Design review of a nanobody against PrtN

The target is a phage-related pyocin activator protein, PrtN, from Neisseriales, and the sequence used here may be a single domain of it.

Target sequence: MSRTAFLLMAQYEKPLIPLESAAADFLGISARLAKERAAAGTLPFPTMRLADSQKAPRLVHVDDLAKWIDETREDARKQWERSQV

Starting nanobody (VHH, 126 residues): EVQLVESGGGLVQAGDSLRLSCTASGRIFSSSLVAWFRQAPGKEREFVSVIRWVTGYIDYADSVRGRFSISADSAKNTVYLQMNSLKPEDTAVYYCAVSGPRLPDDLYDPSEYDHWGQGTQVTVSS

Here is the predicted structure of the unmutated complex.
Amino acid sequence: MSRTAFLLMAQYEKPLIPLESAAADFLGISARLAKERAAAGTLPFPTMRLADSQKAPRLVHVDDLAKWIDETREDARKQWERSQV
Amino acid sequence: EVQLVESGGGLVQAGDSLRLSCTASGRIFSSSLVAWFRQAPGKEREFVSVIRWVTGYIDYADSVRGRFSISADSAKNTVYLQMNSLKPEDTAVYYCAVSGPRLPDDLYDPSEYDHWGQGTQVTVSS
Repeated sequence: MSRTAFLLMAQYEKPLIPLESAAADFLGISARLAKERAAAGTLPFPTMRLADSQKAPRLVHVDDLAKWIDETREDARKQWERSQV
Repeated sequence: EVQLVESGGGLVQAGDSLRLSCTASGRIFSSSLVAWFRQAPGKEREFVSVIRWVTGYIDYADSVRGRFSISADSAKNTVYLQMNSLKPEDTAVYYCAVSGPRLPDDLYDPSEYDHWGQGTQVTVSS
């Protein structure tokens, strides 16, 4: 478990975050668009339902969200370093 | 910075198969998209296929669906495009491209991809 995943669990107090919450907190997109992107498979992290029902909420595991956050941070740092030449 | 090298192109006859490889020097993020595009002479670059590096999300252009297959080997830092039942219309320079880890607006648009290979020529004779 990464440091970012640990901090996410501290914030959310659970290992699975509703997609709508992750969208609001980290993606800056509406719940509707987040659901569209999840159904299309185009989100930068996987989502899951724990029940075999279209009514079941889509969830994001903190490890997957943390991995995406950490990679995005690494990429942003590399781009910033290039601009400091 | 990721550098991409395509290989496996060549001259083949219609109905033949080819396998293209795209090898990255440097790390591809797990949430990045890796895609194949192609450009025929006098035409715009067009989407062929995409894979998300780790999760295995895959899509294809309608013109190649059922004939082409994309796959990844993370241990070799390589993405493959298996091209079966090749047609003269598939003649083009094939490019490998890698996106950043961010949410794409349009994964079929070349502007979503930050790093590009130099391309490999595929020529299909009738």

Residues are numbered sequentially along each chain, with no antibody numbering scheme. All structures and binding changes here come from computer prediction, and none has been measured.

The site has two neighbouring parts. One is a helical face of the target, where W68 and T72 lie among the acidic E71, E74 and D75, flanked by K67 and K78. The other is a largely nonpolar patch formed by L27, I29 and the loop from G41 to P46, with R37 alongside.

In the starting design, CDR1 lies against the acidic helix, where the binder's R27 forms salt bridges with target E71 and E74. CDR2 meets the target loop, and CDR3 spans both parts. Each variant makes one change to the current lead, the best design so far, and is compared with it.

The first variant, F29W in CDR1, is predicted to associate less readily than the starting design. The binder's F29 rests against target E71, E74 and D75, whose side chains offer a ring some carbon surface beneath their charged tips. Tryptophan is also aromatic, but bulkier. The variant has no reliable pose, so the contacts cannot explain the loss.

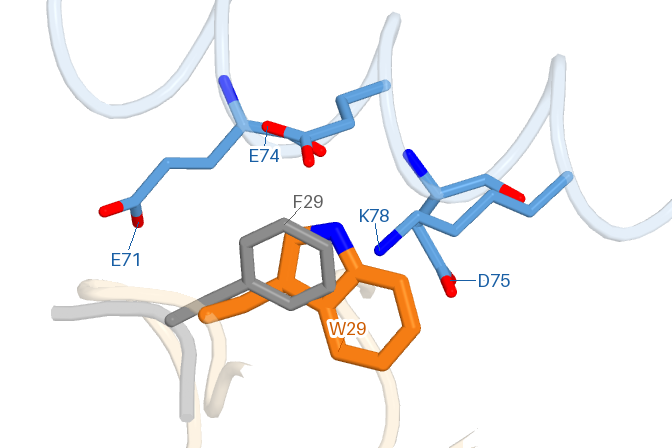
F29W overlaid on the earlier pose near target E71, E74, D75 and K78, with the old side chain gray, the new one orange and target residues blue. Here and below, any dashes link polar atoms that lie close in one sampled model; the discussion ignores those that don't recur across predictions.

S30R, also in CDR1, brings a large loss in predicted affinity. The binder's S30 hydrogen bonds to target E71 through both its backbone and its hydroxyl. Arginine might seem a natural partner for glutamate, but the model cannot place this variant with confidence. A long side chain probably cannot reproduce the short-range bond that serine makes.

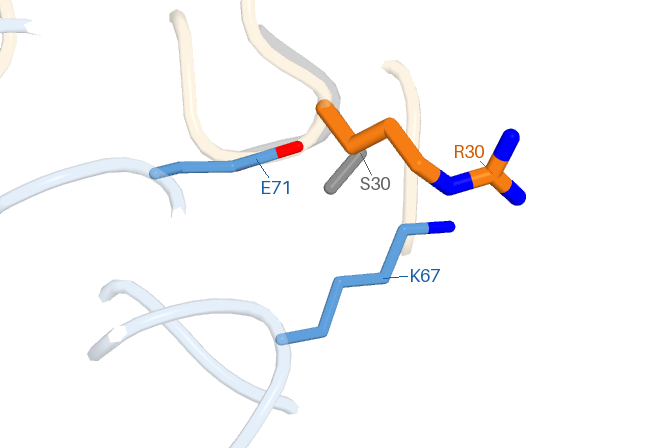
S30R overlaid on the earlier pose, beside target K67 and E71.

In this model, S30K appears to leave the binder much worse at binding the target. Lysine is slimmer than arginine, but it also gives up the hydroxyl that bonds to target E71, and no dependable pose emerges. Either positive residue may also sit uncomfortably near target K67.

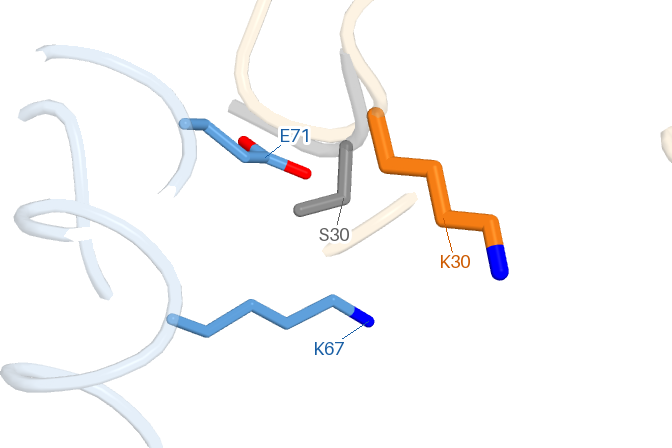
S30K overlaid on the earlier pose, with target K67 and E71.

The S30T variant is expected to associate less readily than the current lead, though the drop is smaller than with arginine or lysine. Threonine keeps a hydroxyl and adds only a methyl group, yet its placement is uncertain too. Together, the three changes suggest that the binder's position 30 fits closely against target E71, with little room for anything beyond serine.

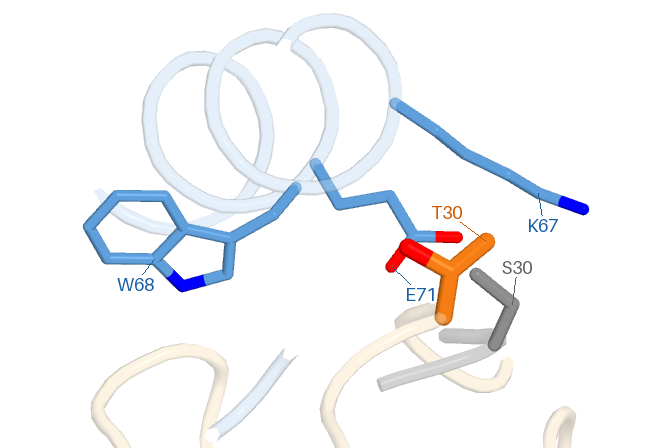
S30T overlaid on the earlier pose, near target K67, W68 and E71.

For R102Y in CDR3, the calculation gives a large loss in affinity. The binder's R102 only grazes target W68 and D75, and the tyrosine variant has no trustworthy pose. Such light contact does not account for the result. Arginine may supply useful positive charge near the acidic helix, or may help hold CDR3 in shape.

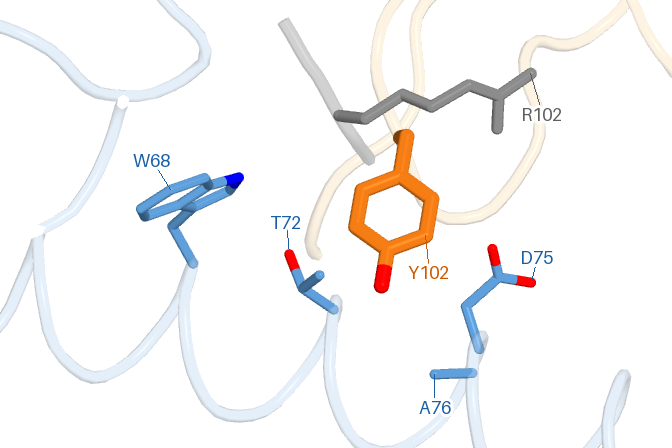
R102Y overlaid on the earlier pose, with target W68, T72, D75 and A76.

S31L in CDR1 appears, in the model, to make the nanobody a much weaker binder. The binder's S31 bridges the two parts of the site, touching target P44 and hydrogen bonding to E71 through backbone and side chain. Leucine could in principle pack against proline, but its side chain cannot hydrogen bond. The complex is not confidently placed, and the missing polar group is a plausible cause.

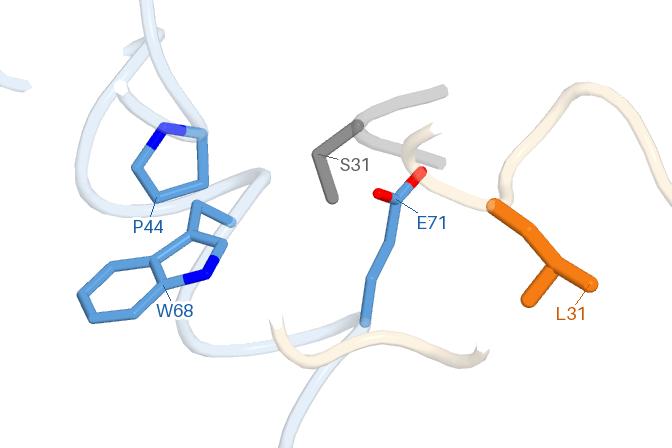
S31L overlaid on the earlier pose, among target P44, W68 and E71.

F29N is predicted to associate far less readily than the current lead. A small polar amide replaces the binder's ring against target E71, E74 and D75, and the pose becomes unreliable. Although these target residues are charged, covering them with a broad side chain seems to matter more than offering them a hydrogen bond donor.

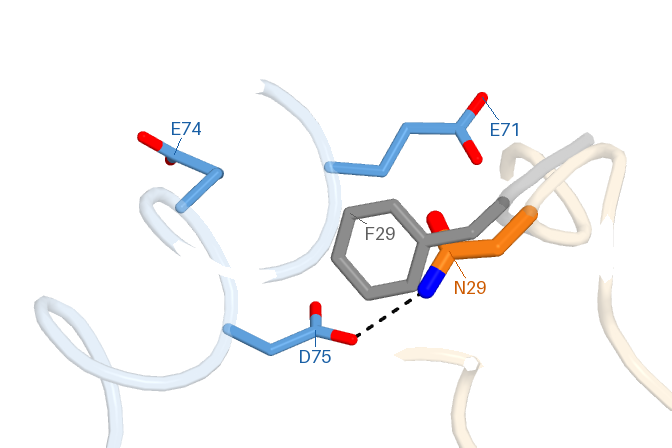
F29N beside target E71, E74 and D75.

P101E in CDR3 produces a large loss in computed affinity. The binder's P101 nestles against target E71, T72 and D75 while its backbone hydrogen bonds to W68. There is no dependable pose for the variant, but glutamate would bring negative charge between two acidic residues and remove proline's restraint on the loop. Either effect could be responsible.

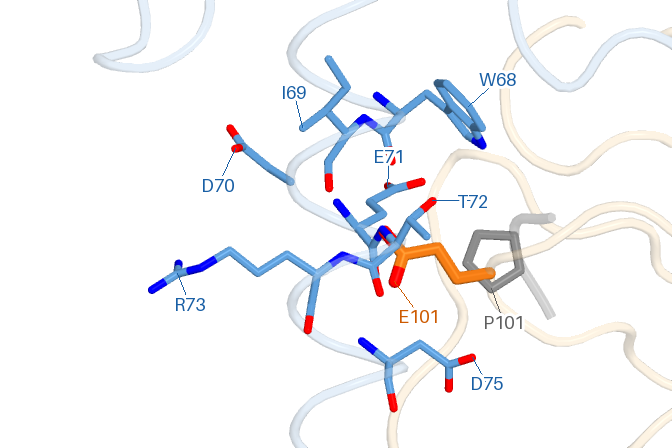
P101E overlaid on the earlier pose, along the target helix at W68, E71, T72 and D75.

In this model, T55Y in CDR2 appears to leave the binder better at binding the target. The binder's T55 makes no consistent contact, whereas the longer tyrosine reaches target P46 and packs against it. Aromatic rings pair well with proline, and the gain probably comes from extending the interface without giving up an existing contact. T55Y is carried forward into the current lead.

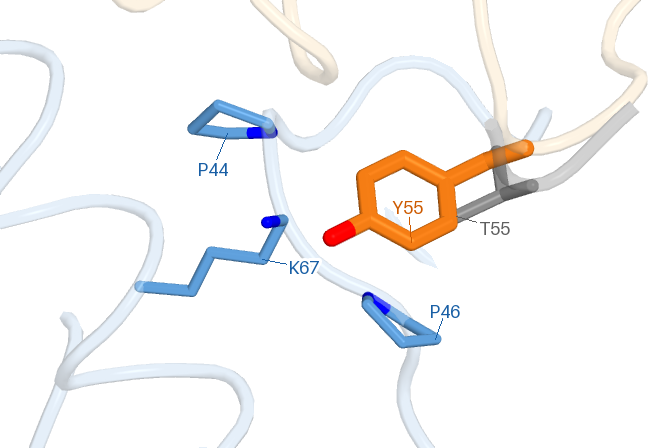
T55Y with target P44, P46 and K67.

F29W, now made alongside Y55, is expected to associate about as readily as the current lead. Tryptophan keeps the packing on target E71, E74 and D75 and adds a hydrogen bond to D75. Elsewhere, the binder's S31 loses its bond to the backbone of target P44 and its own backbone bond to E71, and binder P101 no longer packs on E71. These losses may cancel the new bond, and F29 stays. The earlier loss with the same change shows that an outcome can depend on the rest of the binder.

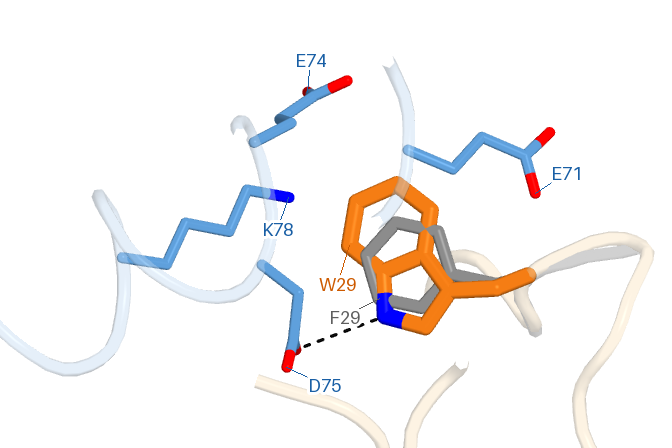
F29W against target E71, E74, D75 and K78.

L103M in CDR3 gives a gain in predicted affinity. In the current lead, the binder's L103 sits among target L27, I29, L43 and P44. Methionine keeps the contacts with L27, I29 and P44, and trades L43 for R37. Its flexible, unbranched chain may follow this patch more closely and reach the carbon stem of the arginine. L103M joins T55Y in the current lead.

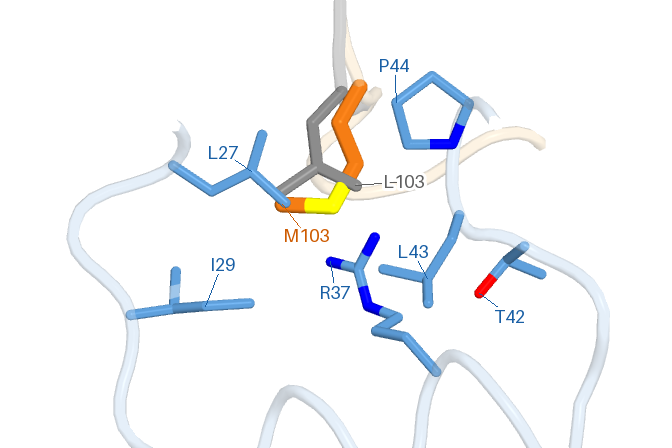
L103M among target L27, I29, R37, T42, L43 and P44.

The model suggests that F29H leaves the binder much worse at binding the target. Histidine keeps a flat ring where the binder's F29 lies on target E71, E74 and D75, but it is smaller and more polar, and no firm pose results. Taken with asparagine and tryptophan, this suggests that the position needs a large, mostly nonpolar face.

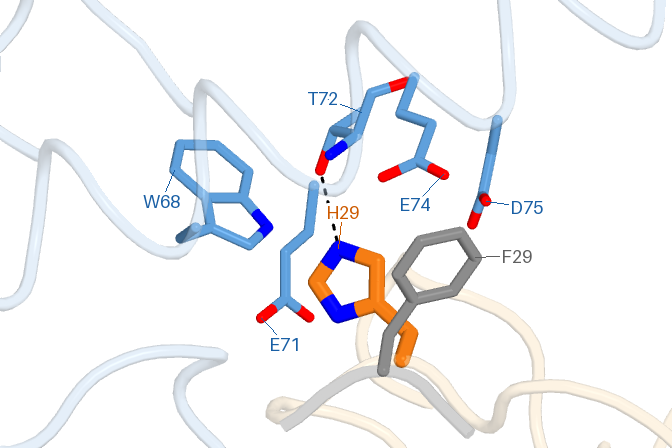
F29H near target W68, E71, T72, E74 and D75.

The S31G variant is predicted to associate far less readily than the current lead. In the lead, the binder's S31 packs on target P44, hydrogen bonds to that residue's backbone, and uses its own backbone to bond to E71. Glycine retains only the bond to E71. The side chain's link to the target loop therefore seems important, although glycine may also loosen CDR1.

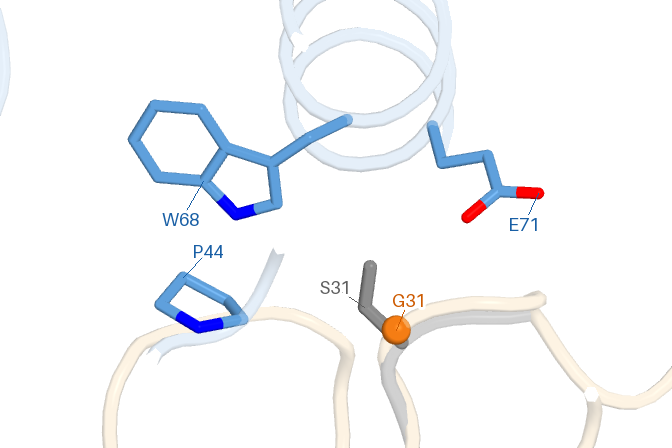
S31G with target P44, W68 and E71.

P104L in CDR3 yields a gain in modelled affinity. The binder's backbone at this position hydrogen bonds to target R37 both before and after the change, and leucine adds no clear contact, so the contacts do not explain the improvement. Removing proline may let the loop settle more comfortably next to M103. P104L is kept, with T55Y and L103M, in the current lead.

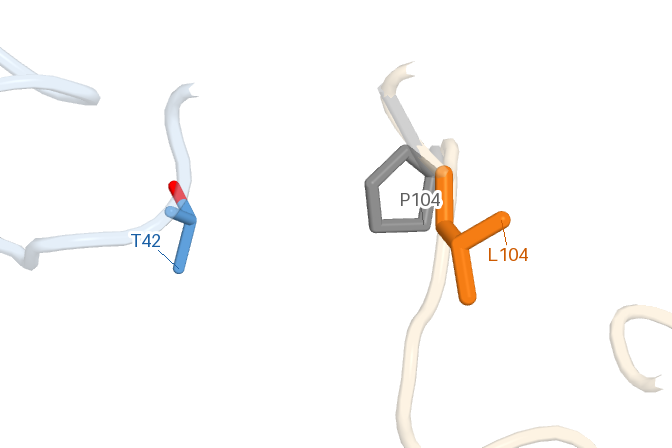
P104L near target T42.

In this model, S31H appears to leave the binder no better or worse at binding the target. Histidine gives up serine's contacts with target P44, packs on K67 and W68 instead, and hydrogen bonds to E71 through both side chain and backbone. Meanwhile, binder S30 loses a bond to target K67, and binder Y55 loses its contact with P46. The exchange looks even, and S31 stays. Compared with leucine and glycine, histidine suggests that hydrogen bonding matters more here than size.

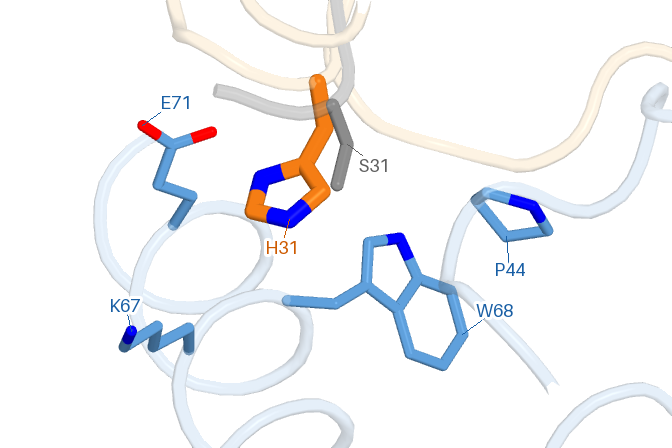
S31H among target P44, K67, W68 and E71.

R52I in CDR2 is expected to associate far less readily than the current lead. The binder's R52 hydrogen bonds to the backbone of target L43. Isoleucine is shorter and has no side chain donor, and the model finds no convincing placement for the variant. Although this target loop is largely nonpolar, its exposed backbone seems to need a polar partner.

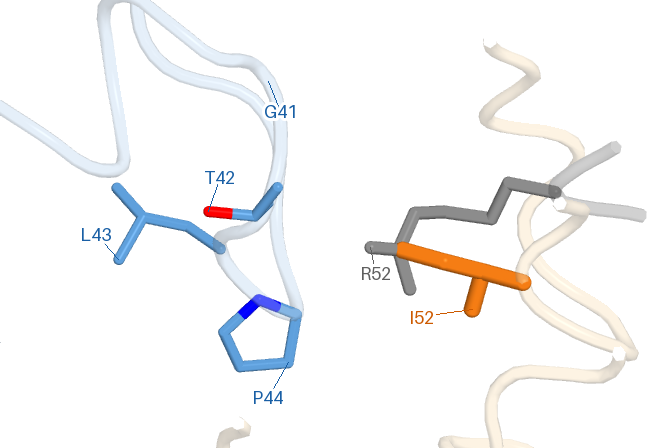
R52I beside the target loop at G41, T42, L43 and P44.

The best design overall carries T55Y, L103M and P104L. It is predicted to bind far better than the starting nanobody, with moderate confidence in the modelled interface.

Final sequence: EVQLVESGGGLVQAGDSLRLSCTASGRIFSSSLVAWFRQAPGKEREFVSVIRWVYGYIDYADSVRGRFSISADSAKNTVYLQMNSLKPEDTAVYYCAVSGPRMLDDLYDPSEYDHWGQGTQVTVSS

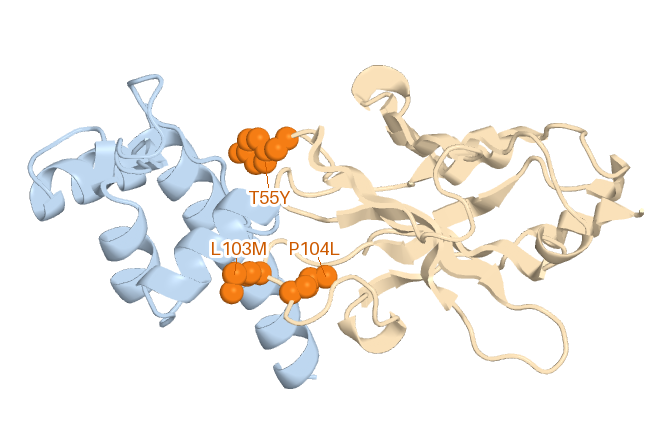
The whole final complex, with the target pale blue, the binder pale orange and the side chains that differ from the start as orange spheres.

Against the target's acidic helix, the predictions favor keeping the binder's existing residues. Position 29 suits a large, mostly nonpolar ring, with phenylalanine preferred and tryptophan at best equal. Position 30 suits serine, close against target E71. Position 31 needs a side chain that can hydrogen bond, either serine or histidine. Binder P101 and R102 are also worth keeping, though each faced only one alternative.

Around the target's loop and nonpolar patch, the predictions favor an aromatic residue at binder position 55 to meet P46, a flexible hydrophobic chain at 103, and leucine over proline at 104, where the backbone bonds to target R37. Binder R52 supplies a long donor to the loop's backbone. Other modelled contacts remain untested: the salt bridges from binder R27 to target E71 and E74 and from binder E1 to target R82, and the packing of binder Y57 and L107 on target T42. So does the possible repulsion between binder D114 and target D75.

The predictions argue against long positive side chains at binder position 30, smaller polar ones at 29, negative charge at 101, and removing the hydrogen bonding groups at 31 or 52. On this target, matching charge alone is a poor guide, and the computed gains come from keeping the close polar contacts while refining the nonpolar residues around them.